Q: Which surface does the binder cover? The target is an SCP domain-containing protein from Oryzinae, and the binder is a nanobody.

Target: MTLVDLHNDARAAVGVKAQVSWSEAVAAKAREHASTCRTDHIQGPYGENLWWGWSSTAGWVGKPADAMGSWVGEKPYYDRSSNKCVGGKVCGHYTQVVWSRTTQIGCARVTGCNINGRSSTLIACNYNPRGNINGKRPY

Starting nanobody: EVQLVESGGGLVQPGGSLRLSCAASGGTSSSRSWGWFRQAPGKEREFVAAISLFFGTTAYADSVKGRFTISADNSKNTAYLQMNSLKPEDTAVYYCAKRRTGGGFDWGQGTLVTVSS

A: It covers the target's helical stretch from D5 to V14, the following loop through Q19, and a neighbouring helical patch at M68, V72 and K75. Numbering is sequential along each chain, with no antibody scheme. All structures and outcomes here are computed, and none is measured.

Q: How would you characterise the effect of A59I, in CDR2?

A: Strongly unfavourable: predicted binding suffers badly. The binder's A59 rests against target V14, and with isoleucine no reliable pose emerges. The site probably lacks room for a larger, branched side chain. The starting design remains the baseline, the best so far, on which each variant is built.

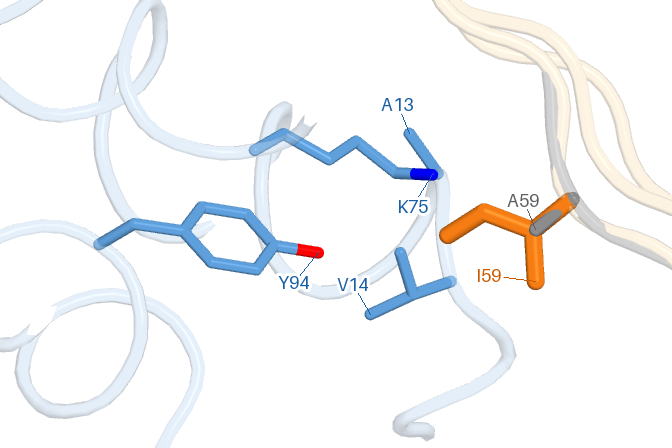
A59I overlaid on the earlier pose, with the old side chain gray, the new one orange, and target A13, V14, K75 and Y94 blue. These views use one predicted model apiece and draw its polar contacts as dashes; some don't hold up in repeat predictions, and the text doesn't count them.

Q: Does R99Y, in CDR3, tighten or loosen the modelled complex?

A: It tightens it. Arginine forms a salt bridge with target D5, hydrogen-bonds to its backbone and touches N8 and Q19. Tyrosine gives up the salt bridge but still hydrogen-bonds to D5, lying against D5, N8, D9 and Q19. The backbone of binder G102 also gains a bond to D5. The ring may fit this helix better, and R99Y joins the baseline.

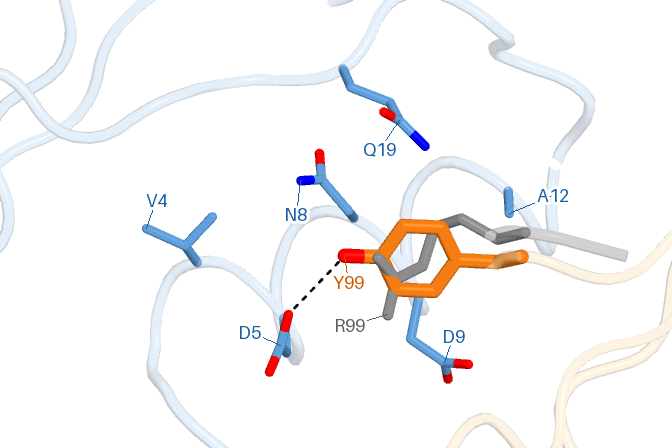
R99Y with target V4, D5, N8, D9, A12 and Q19.

Q: Is T57I, in CDR2, tolerated without loss of affinity?

A: Yes, and predicted affinity improves greatly. Threonine touches only target K75, whereas isoleucine also reaches A13 and V72. Those nonpolar side chains and the lysine's hydrocarbon stem probably suit a larger, hydrophobic partner. T57I is carried forward.

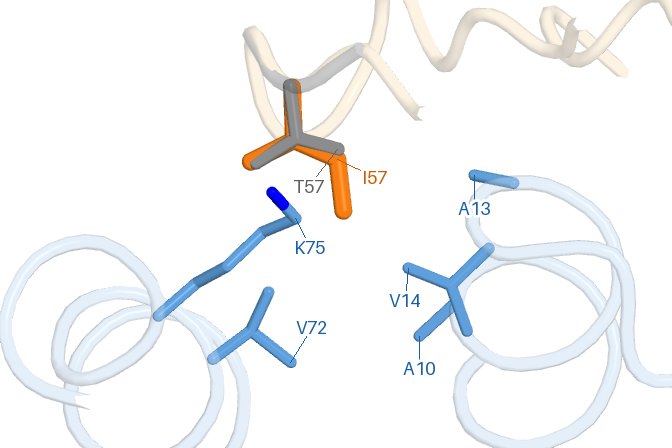
T57I with target A10, A13, V14, V72 and K75.

Q: Is S33V, in CDR1, a favourable change for binding?

A: No, it is predicted to be unfavourable. Serine hydrogen-bonds to the side chain and backbone of target D9, while valine simply sits against D9, A12 and A13. Binder S52 also loses its bond to D9, and binder Y99 leaves D5 while gaining contact with A12. The added packing apparently fails to repay the lost polar contacts, so the baseline stands.

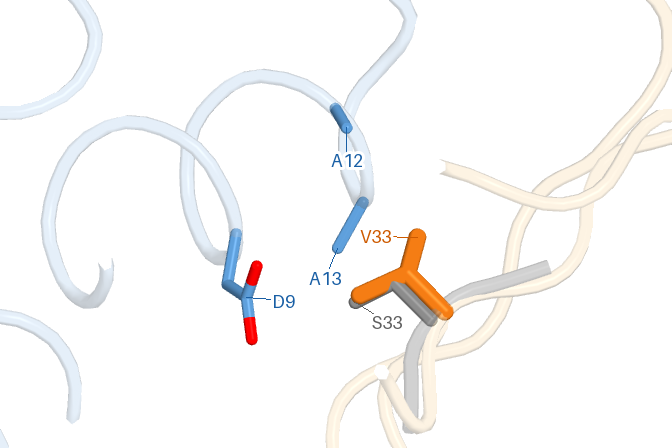
S33V with target D9, A12 and A13.

Q: Can I make G103V, in CDR3, without worrying about losing binding?

A: No, binding is expected to drop. Either residue only grazes target Q19. Binder T101 gains a hydrogen bond to target D5 and binder F54 touches M1, but binder Y99 and G102 lose their bonds to D5. The loop seems to rearrange at a net cost, and the baseline is unchanged.

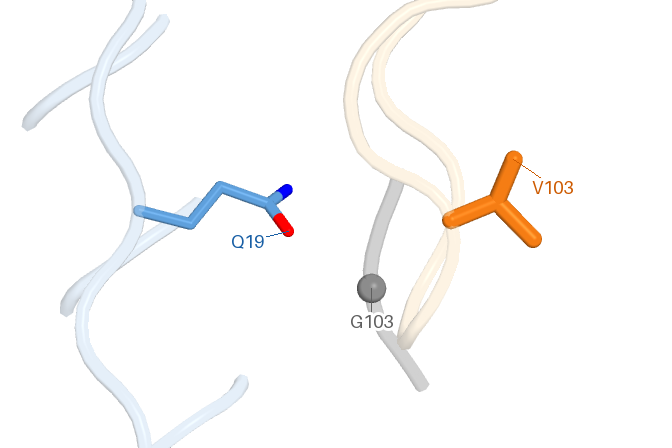
G103V with target Q19.

Q: Does G103S reduce binding?

A: Yes, it reduces predicted binding, and the variant is set aside. Serine hardly reaches target Q19 either. The backbone of binder R32 gains a hydrogen bond to D9, and Y99 gains one to N8, but Y99 leaves D9 and G102 again loses its bond to D5. In this version of the loop, glycine's flexibility may help G102 reach the target.

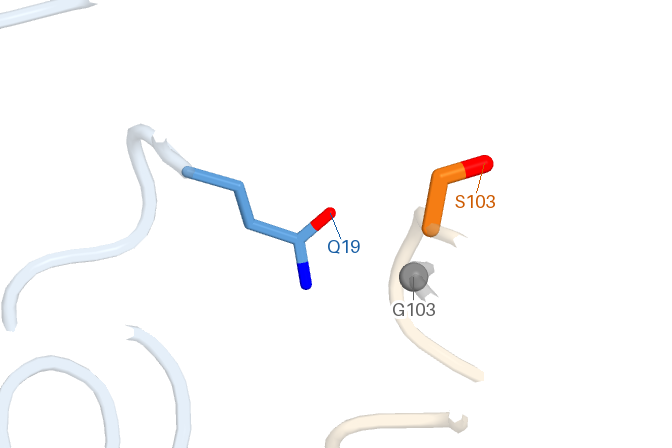
G103S with target Q19.

Q: What is the effect of F54I, in CDR2?

A: Neutral: predicted binding is about the same. Phenylalanine touches target L6, and isoleucine adds M1 and D9. Meanwhile, binder F47 loses contact with V14 and binder F55 with D9, so the gains and losses may cancel. The baseline keeps F54.

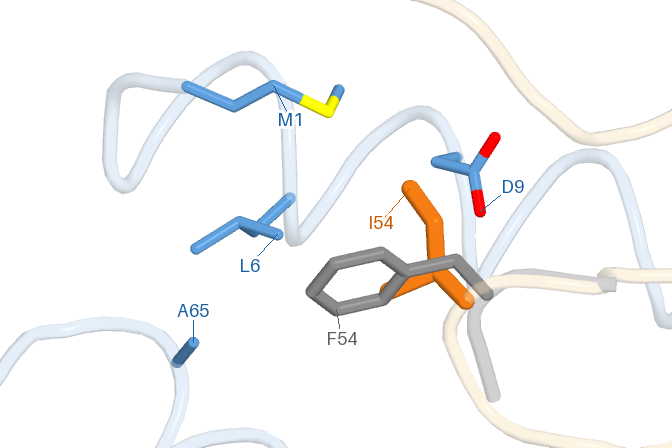
F54I with target M1, L6, D9 and A65.

Q: Does G104L, in CDR3, make the modelled complex tighter or looser?

A: Much looser. The backbone hydrogen bond to target Q19 survives, and binder G103 gains one too, while binder F105 loses contact with K17. These shifts hardly explain so large a loss. The loop may need a backbone shape that glycine adopts more easily. G104 stays.

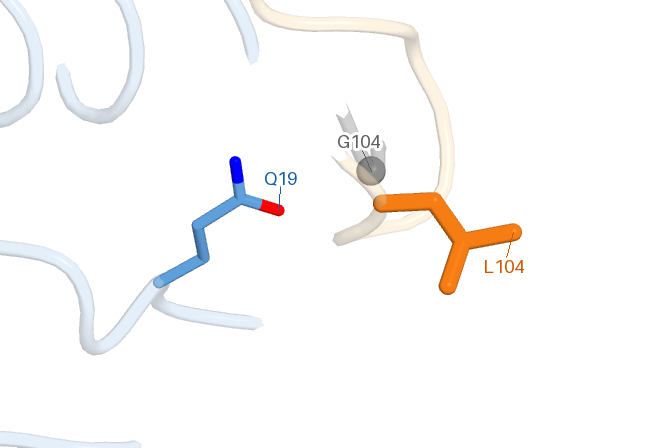
G104L with target Q19.

Q: Is F105Y, also in CDR3, tolerated?

A: Yes, with predicted affinity essentially unchanged. Both rings lie against target A12, K17 and Q19, and the added hydroxyl makes no new hydrogen bond to the target. The shared ring seems to do the work, and the baseline retains F105.

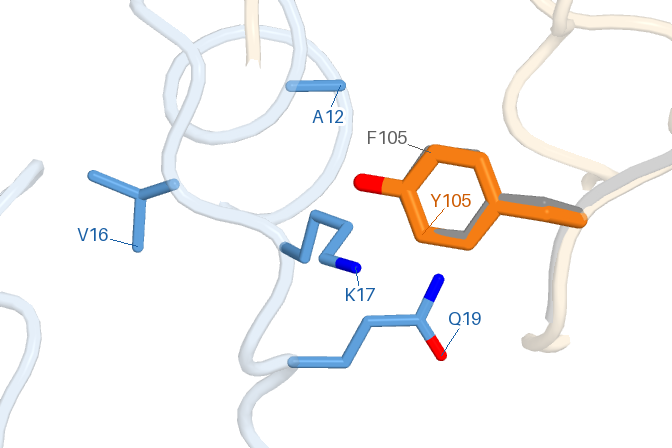
F105Y with target A12, V16, K17 and Q19.

Q: Would you call F55E, in CDR2, a favourable substitution?

A: No, the prediction is strongly unfavourable. Phenylalanine spans target L6, D9, A10, M68 and V72, whereas the glutamate variant cannot be placed with confidence. Removing the ring and putting a negative charge in a mostly hydrophobic patch, beside an aspartate, is probably costly. F55 is kept.

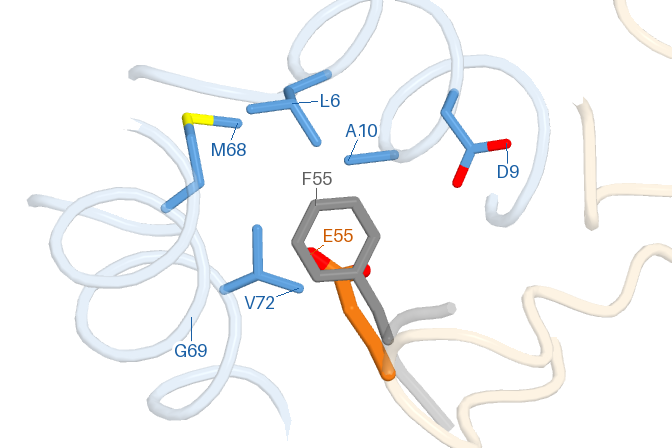
F55E overlaid on the earlier pose, with target L6, D9, A10, M68, G69 and V72.

Q: Can I order the CDR2 variant I57M without risking binding?

A: No, binding is expected to fall sharply. Methionine keeps isoleucine's contacts with target A13, V72 and K75 and adds A10, so the contacts alone do not explain it. Isoleucine's stiffer, branched shape may fit better than a flexible chain. I57 remains.

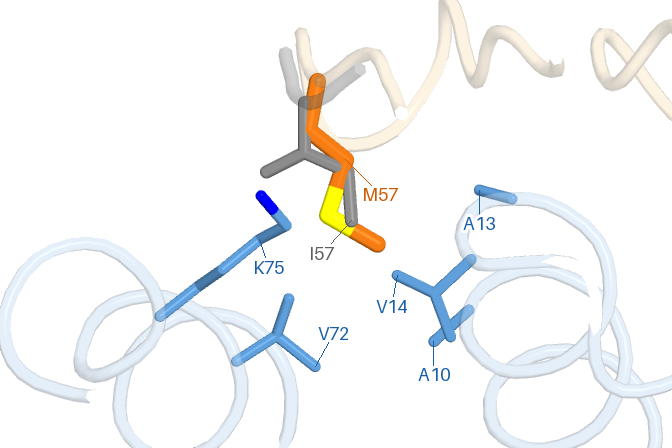
I57M with target A10, A13, V14, V72 and K75.

Q: Does combining S33V in CDR1 with T101S and G103V in CDR3 reduce binding?

A: No, it increases predicted binding. V33 again trades serine's hydrogen bonds for packing against target D9, A12 and A13, with binder S52 losing D9 and Y99 shifting from D5 to A12. Now, though, S101 hydrogen-bonds to target D5, which threonine only brushed. The backbone of V103 bonds to target Q19, which glycine scarcely reached, and binder Y99 and G102 also bond to Q19.

S33V and G103V were each unfavourable alone, so the substitutions appear to depend on one another. T101S has no variant of its own, and none can take sole credit. All three enter the baseline.

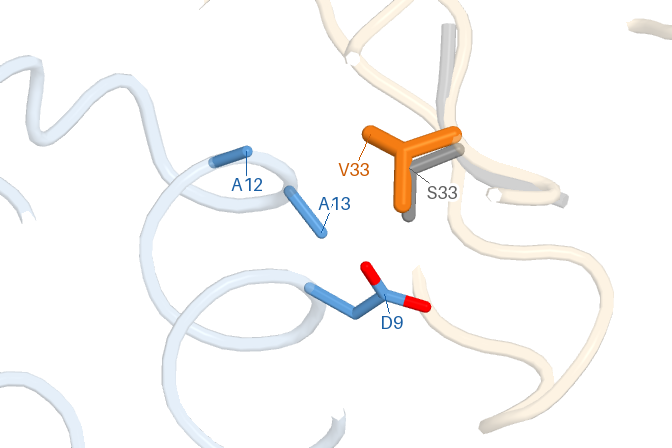
S33V with target D9, A12 and A13.

Q: How would you characterise T28S in CDR1 together with S101T and V103G in CDR3?

A: Very unfavourable: computed binding suffers greatly. Neither residue at binder position 28 makes lasting contact with the target. T101 and G103 lose the hydrogen bonds to target D5 and Q19, respectively, and binder G102 also lets go of Q19. Undoing this network is the likeliest cause, although a contribution from T28S cannot be excluded. The baseline holds.

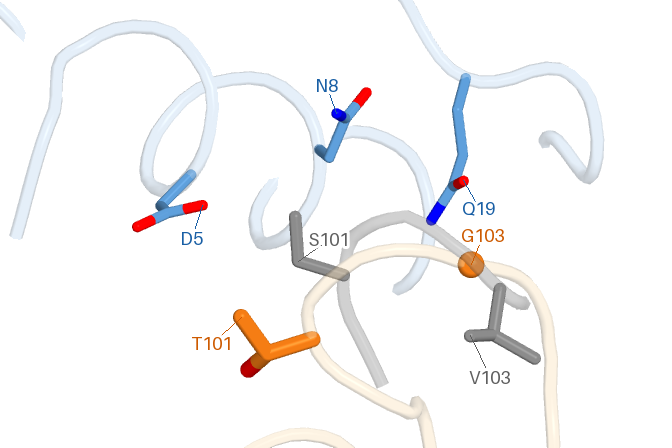
S101T and V103G with target D5, N8 and Q19.

Q: Does V33R, in CDR1, tighten or loosen the complex?

A: It loosens the modelled complex greatly. Valine fits against target D9, A12 and A13, but arginine leaves no dependable pose. Although it could in principle pair with D9, it is probably too long for a site so close to the helix. V33 stays.

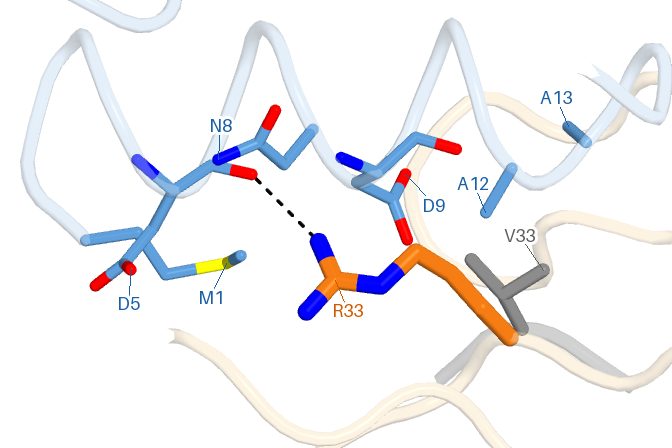
V33R with target M1, D5, N8, D9, A12 and A13.

Q: Is F105M, in CDR3, tolerated without losing affinity?

A: No, predicted affinity falls. Phenylalanine rests on target A12, while methionine finds no stable contact. The backbone of binder R100 gains a bond to Q19, and S101 adds contact with D5 and a bond to N8, but binder F47 leaves V14 and V103 loses its bond to Q19. A ring may brace the loop better, and F105 is retained.

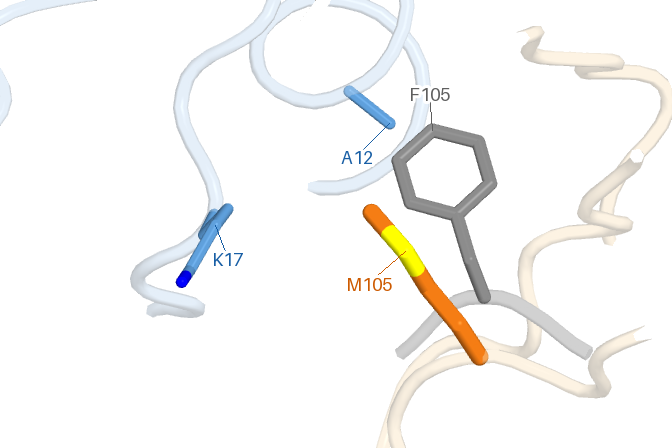
F105M with target A12 and K17.

Q: Which design comes out best overall?

A: The one carrying S33V, T57I, R99Y, T101S and G103V. It is predicted to bind far better than the start, with a confidently modelled interface.

Final nanobody: EVQLVESGGGLVQPGGSLRLSCAASGGTSSSRVWGWFRQAPGKEREFVAAISLFFGITAYADSVKGRFTISADNSKNTAYLQMNSLKPEDTAVYYCAKYRSGVGFDWGQGTLVTVSS

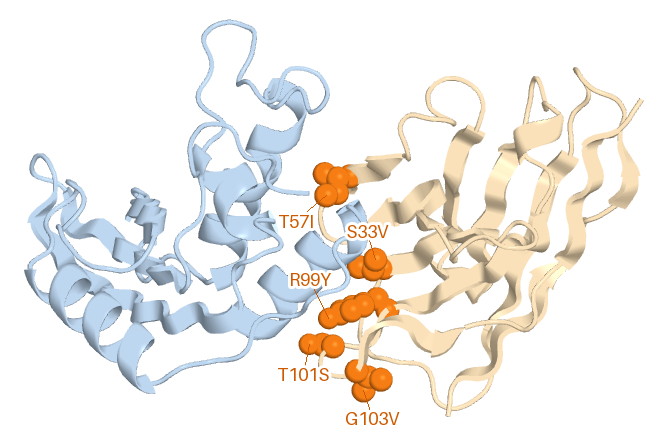
The whole final complex, with the target pale blue, the binder pale orange and the side chains that differ from the start as orange spheres.

Q: What does this target want from a binder?

A: The predictions favour well-fitted hydrophobic side chains over the helices. Binder F55 supplies a ring against target L6, A10, M68 and V72, and branched I57 meets A13, V72 and K75. Small A59 and framework F47 cover target V14, while binder position 54 accepts phenylalanine or isoleucine.

In CDR3, they favour tyrosine at 99, glycine at 104 and an aromatic ring at 105, along with hydrogen bonds to target D5 and Q19. Binder V33, S101 and V103 are favoured as a set, even though either valine alone is a predicted setback.

They argue against bulk at binder positions 59 and 104, glutamate at 55, arginine at 33, and flexible methionine at 57 or 105.